Tuning a minibinder against an Hsp20 protein

The target is an Hsp20/alpha crystallin family protein from Symbiobacterium, or possibly one domain of it: MTKGHHEPPAQRAGPPVDLVRRGDRLVLLASLPGVKPSDLRVSIVGDRQVLLEGTVAYRHPLPRENLSLNERTYGPFSRTVQLPLPVDAGAVAVSFQDGVLAVDMRVRAEAVRLSWQSKEVWGGDRPR

The starting design is a 90-residue minibinder: QEEYYYAIPFPAQNFKDGITRFLLIPSKPSEEEEKEIEKAIKEIEELMKKFPPEVGEKLFDKLEEKKKKGEFKTPKEVLEEMKKYLESLQ

Structure prediction before any mutation:
């Protein structure tokens, strides 16, 4: 509920994320510009959670105290992303490129089978 | 009861496509172990700079094969195997 003025969203402390799905494939994309992979921890918890932890460091040679406009958030972050469908945590590929973390997951077979029964194109693959 | 997978990064320079990859290990480190793991990752990153990039790609493939065979129980074991492999090449 708004109180007659605009309040910032409650989740501004963590990185922005997208979830994208096609068929049995579910991909989490996280925007982590300037984060080194060695300062990033990625964990898969159970079959429905991805935990992203790390630190956004100020790395420019000019002193941080000289910032006069500061919209970037520096320091530690932690975000738990609840997945909409259960995944096979043993079949996950994680990559990081151009400041974007990609967590590429497979939806567990029973959940995929139920989806197929409602939209069937038999005898082969459906275009997706 | 809850499965937990921890991801170990392999730097982008180790791969032809320039994409950082992660090796997922089915284990939950304690907070103290995480600190040790973070230190070890940085030490290995520095050690890796002494070798051609192809060494890291080969190591990643080797560790993936061992993981598929169930040969690792902890991220620390993986990092120790990485260090041992690199030191054997010196």

Nothing here was measured in a lab; all structures and outcomes are computed predictions.

The binder's first strand pairs with the target's backbone at V42 and I44, and its second strand does so at V94 and F96. Its first helix adds salt bridges, from E34 and E38 to target R41 and from K42 to target D39. Each variant is compared with the template it is made from, the best design so far.

Problem: Binder I19, in the loop before the second strand, rests against target Q97. What does I19Y do?

Solution: The variant ranks lower. Tyrosine keeps the contact and hydrogen bonds to Q97, as does the backbone of binder D17. These gains do not explain the drop.

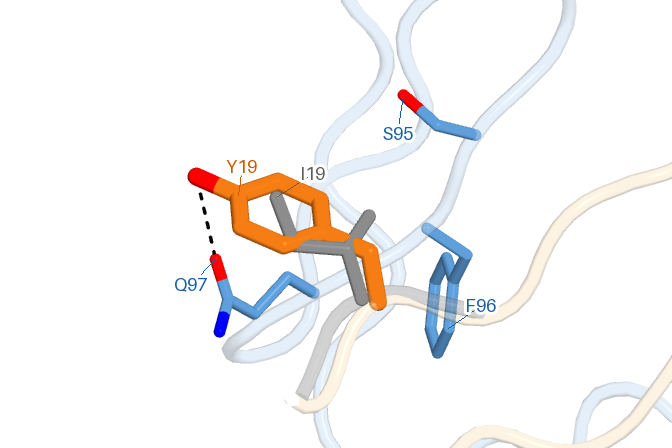
I19Y beside target S95, F96 and Q97, with the old side chain gray, the new one orange and target residues blue. Throughout, dashed lines are the polar contacts of just the one model drawn; the text follows the consensus of the predictions, so the two can differ.

Problem: P9, in the binder's first strand, lies against target P37. How does P9A fare?

Solution: It is predicted to be very harmful, and the binder cannot be placed with confidence. Proline's rigid ring may both shape the strand and fit against P37.

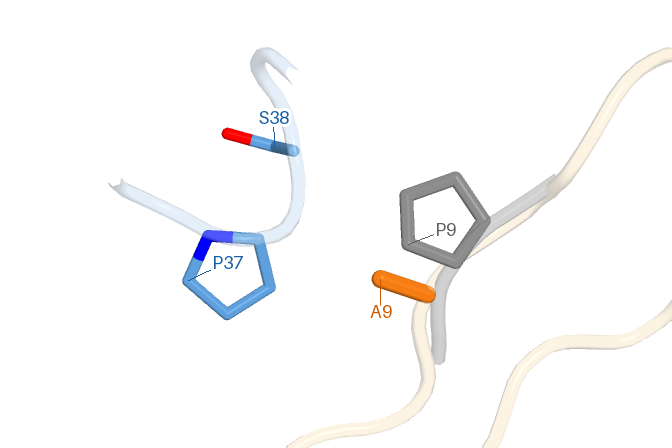
P9A with target P37 and S38.

Problem: Binder K42 reaches from the first helix to pair with target D39. What follows from K42M?

Solution: The modelled interaction gets much weaker. Methionine finds no lasting contact, probably because it offers length without the charge that attracts aspartate.

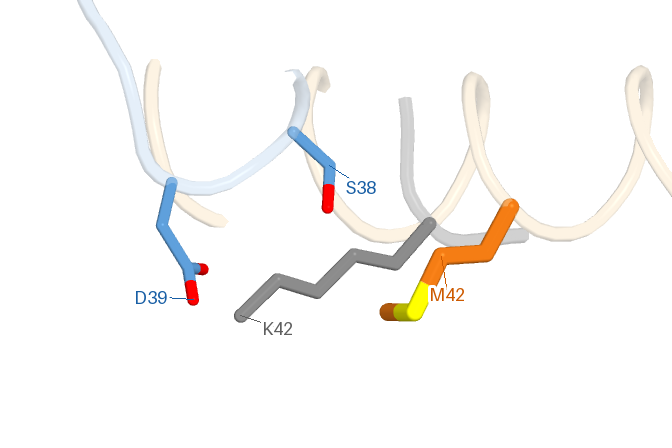
K42M with target S38 and D39.

Problem: Y5, in the binder's first strand, shares a backbone hydrogen bond with target I44 and nestles against I44, A89 and G90. What happens with Y5Q?

Solution: This is expected to be a weaker binder. It docks differently, with glutamine against target P37 and V94 and bonded to the V94 backbone. Tyrosine may help set where the strand pairs.

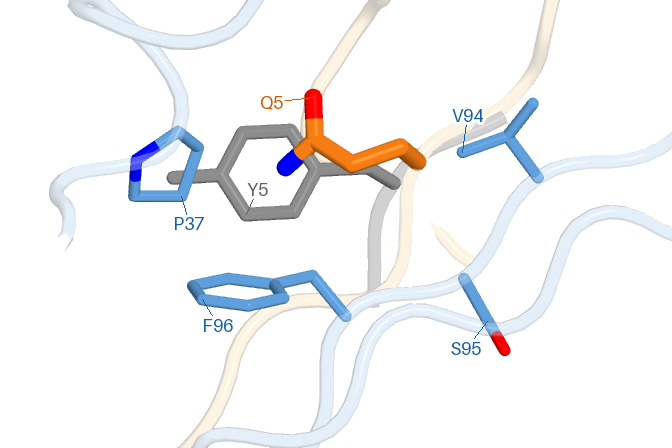
Y5Q with target P37, V94, S95 and F96, the old binder overlaid on the new pose.

Problem: Y5F removes only the hydroxyl from that tyrosine beside target I44, A89 and G90. What is the effect?

Solution: The mutation is predicted to diminish binding. The pose changes again, with phenylalanine touching target V94 and pairing with its backbone. An aromatic ring alone seems insufficient to hold the original arrangement.

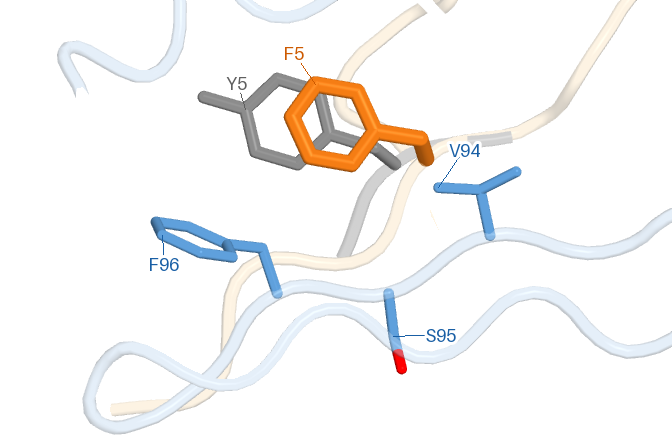
Y5F with target V94, S95 and F96, the old binder overlaid on the new pose.

Problem: Y5H puts a smaller, polar ring at the same site by target I44. How does it compare?

Solution: It ranks far lower. Histidine ends up against target P37 in an altered pose, suggesting that the site needs tyrosine's size and hydroxyl together.

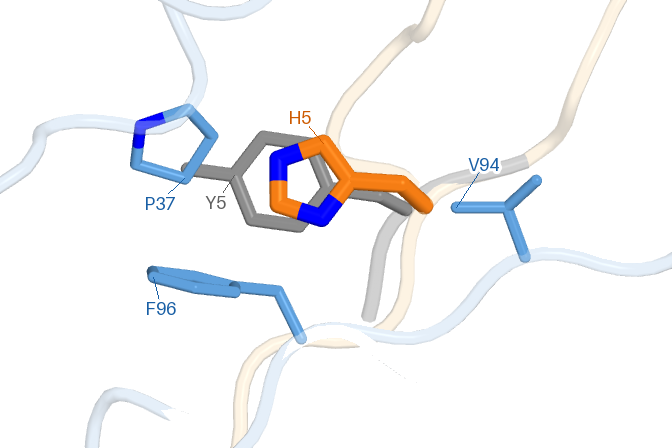
Y5H with target P37, V94 and F96, the old binder overlaid on the new pose.

Problem: Binder E3, in the opening loop, bonds backbone to backbone with target G46. What comes of E3Y?

Solution: The modelled interaction gets weaker. Tyrosine leans on G46 without that bond, and binder Y4 loses its hydrogen bond to target S43. Binder Y5 gains a bond to target A89 and binder F22 reaches target P37, but apparently neither compensates.

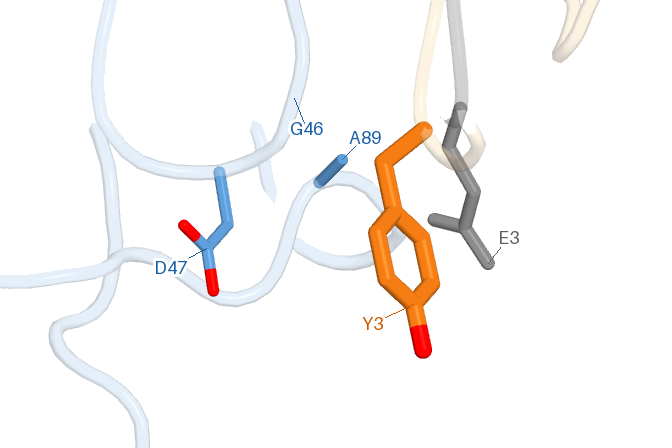
E3Y with target G46, D47 and A89.

Problem: I41, in the binder's first helix, only grazes target S38. What about I41F?

Solution: The variant is expected to be a much weaker binder. Phenylalanine makes no stable target contact, the pose shifts, and binder E2 leaves target V45. The bulkier ring may disturb how the helix sits.

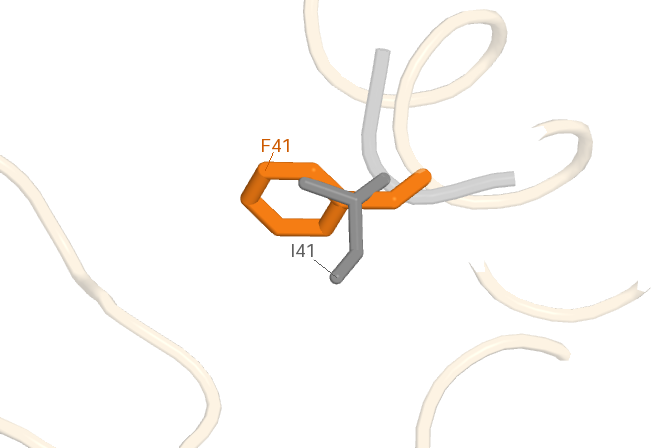
I41F, with the old binder overlaid on the new pose.

Problem: Binder Q13 sits in the loop between the strands, with no regular target contact. Does Q13P matter?

Solution: It is predicted to boost binding, and this variant becomes the template. Proline also stays off the target, but the backbone of binder D17 now hydrogen bonds to target Q97. A stiffer loop may position its neighbors better.

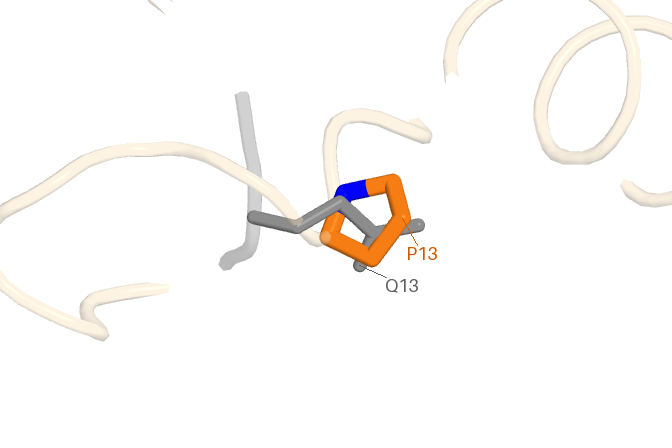
Q13P in the binder.

Problem: R21, in the binder's second strand, just brushes target V94. Where does R21Y rank?

Solution: Far lower than the template. Tyrosine makes equally little contact, and the bond from binder D17 to target Q97 disappears. Arginine may support the nearby loop indirectly.

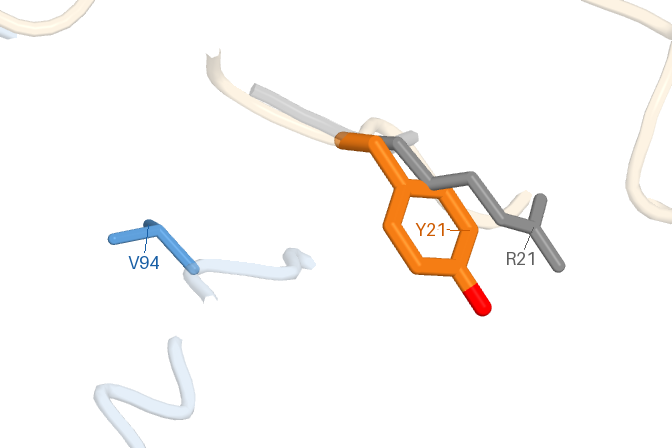
R21Y with target V94.

Problem: E34, in the binder's first helix, lies against target R41 and forms a salt bridge with it. What does reversing the charge with E34R do?

Solution: The modelled interaction gets stronger, and E34R joins Q13P in the template. Arginine stays against R41 despite the like charge and pairs with target E53. Binder E31 now bridges to R41, while binder K42 meets target S38 and renews its pairing with D39. The wider network probably outweighs the repulsion.

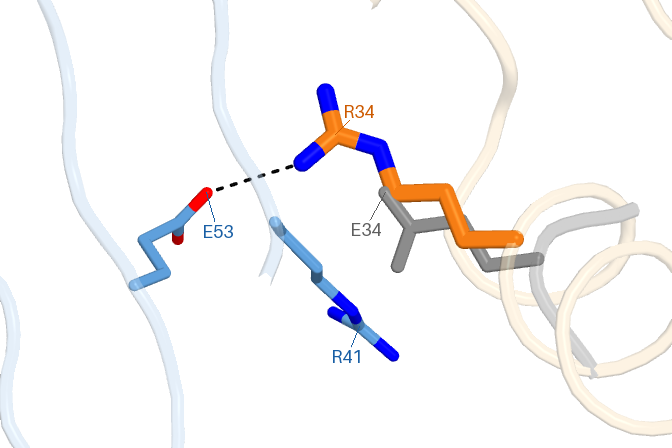
E34R with target R41 and E53.

Problem: L24, in the binder's second strand, covers target V92 and V94. How does L24M do?

Solution: It is predicted to be harmless but no improvement, so leucine stays. Methionine covers the same valines, though binder Y5 stops packing against target I44. Either hydrophobic side chain seems to suit this patch.

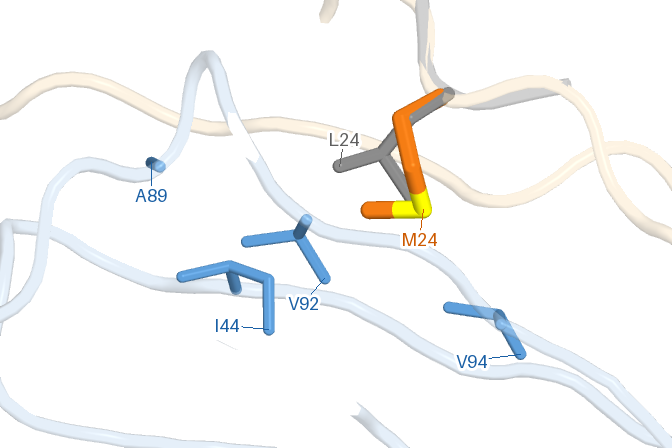
L24M with target I44, A89, V92 and V94.

Problem: I19G removes the binder loop side chain that rests on target Q97. What is the result?

Solution: The variant ranks lower. Glycine only skims target F96 and Q97. Since tyrosine also fell short, a medium-sized, branched side chain may fit best.

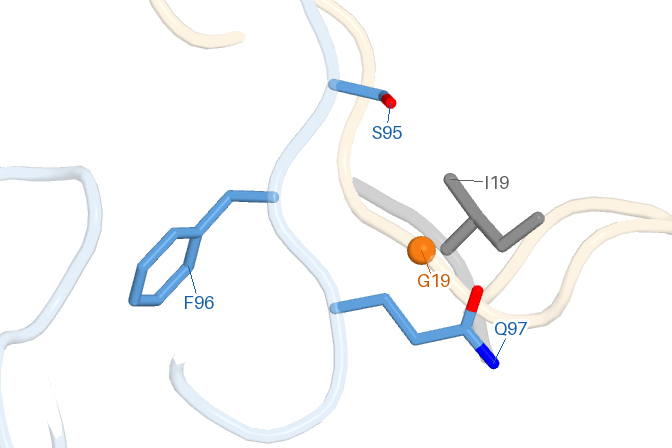
I19G with target S95, F96 and Q97.

Problem: E38, in the binder's first helix, pairs with target R41. What changes with E38L?

Solution: The mutation is predicted to diminish binding sharply. Leucine touches target S38 instead, binder K42 loses its bridge to target D39, and binder Y5 no longer packs against target I44. The acid probably anchors more than its own site.

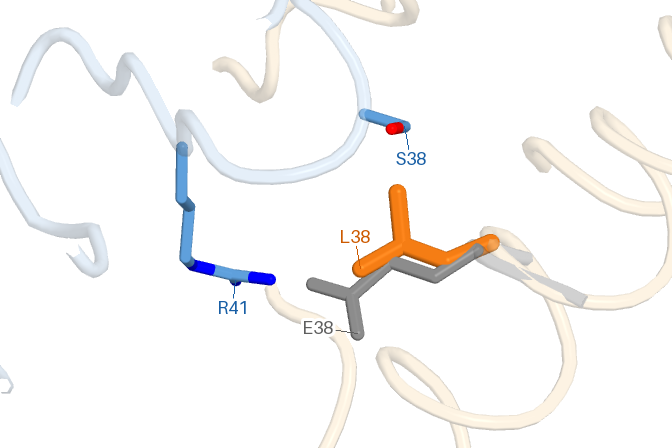
E38L with target S38 and R41.

Problem: In the current template, strand residue Y5 bonds to target I44 and lies against I44 and A89. What does Y5G bring?

Solution: The modelled interaction gets far weaker. In a different pose, glycine hardly reaches target V94. Every replacement tried here moves the binder, which points to tyrosine as a positioning residue.

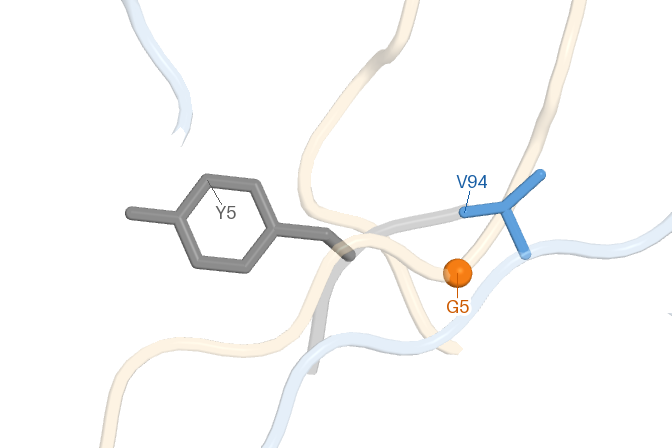
Y5G with target V94, the old binder overlaid on the new pose.

Problem: Binder E31, in the first helix, has paired with target R41 since E34R. How does E31L fare?

Solution: It is predicted to be harmful. Leucine has no lasting target contact, and the lost acid was probably helping to offset the neighboring arginines.

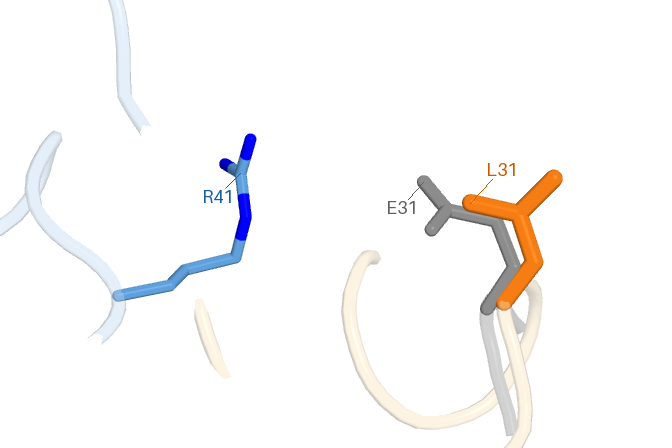
E31L with target R41.

Problem: Y4, in the binder's first strand, hydrogen bonds to target S43 and lies across S43 and V45. What happens with Y4L?

Solution: It ranks far lower, and no reliable pose emerges. Leucine lacks both the broad ring and the hydroxyl, and either loss could be responsible.

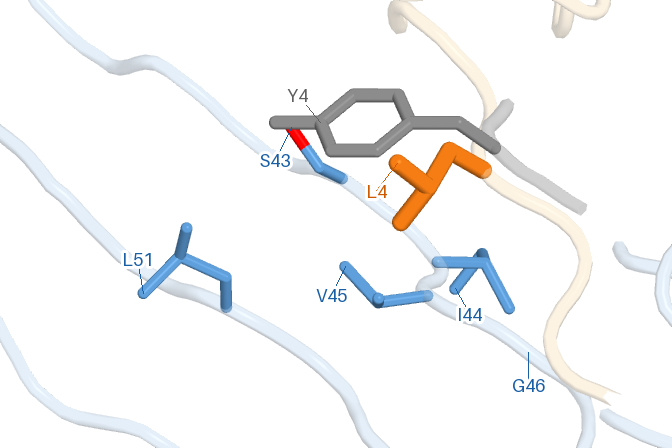
Y4L with target S43, I44, V45, G46 and L51, the variant overlaid on the earlier pose.

Problem: E3D shortens the binder loop residue whose backbone bonds to target G46. Does that make a difference?

Solution: The variant ranks about level, and the template is kept. Aspartate preserves the backbone bond, which seems to matter more than the acid's length.

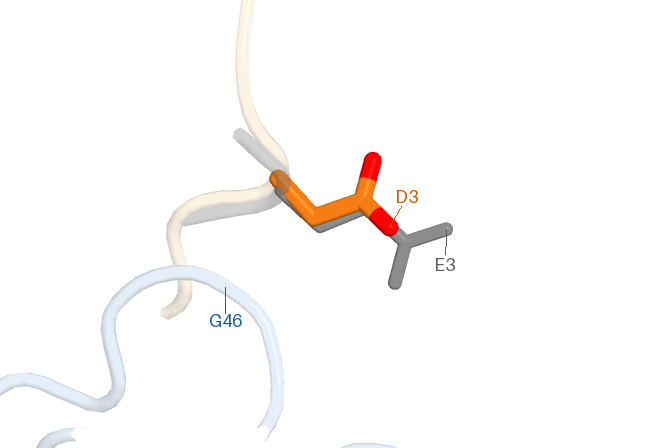
E3D with target G46.

Problem: Q1, at the tip of the binder's opening loop, has no consistent target contact. What does Q1F do?

Solution: This is expected to be a much weaker binder. Phenylalanine makes no consistent contact either, so the contacts leave the result unexplained.

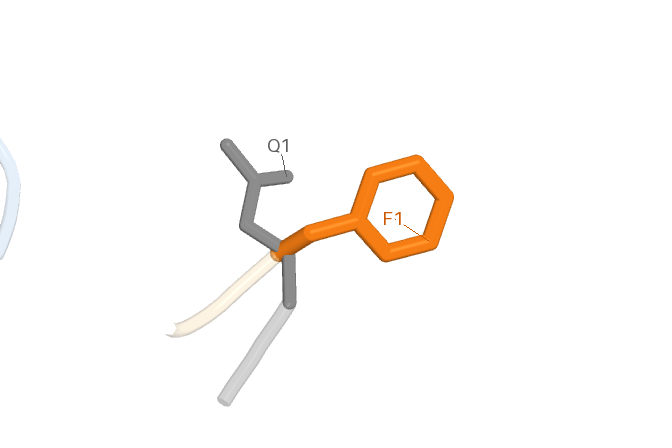
Q1F, with the old binder overlaid on the new pose.

The best design is Q13P+E34R, which ranks far higher than the start and has a confidently predicted interface: QEEYYYAIPFPAPNFKDGITRFLLIPSKPSEEERKEIEKAIKEIEELMKKFPPEVGEKLFDKLEEKKKKGEFKTPKEVLEEMKKYLESLQ

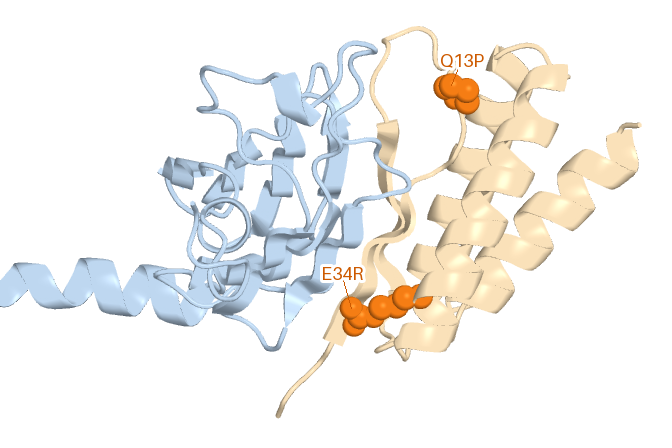
The final complex, with the target pale blue, the binder pale orange and the Q13P+E34R side chains as orange spheres.

The predictions favor a binder that pairs with the target's strands at both V42 to I44 and V94 to F96. The binder's first strand does best with tyrosines at 4 and 5 and proline at 9, preceded by an acidic residue at 3 that keeps its backbone bond to target G46. On the second strand, T20 and F22 supply backbone pairing, while F22 and leucine or methionine at 24 cover the hydrophobic surface around target V94. Between the strands, proline at 13 and isoleucine at 19 are preferred.

On the helix, the predictions favor matched charges: glutamates at 31 and 38 for target R41, arginine at 34 for target E53, and lysine at 42 for target D39. They argue against trading those salt bridges for hydrophobic side chains, replacing the tyrosines at 4 and 5, or adding aromatic bulk at binder positions 1, 3, 19, 21 and 41.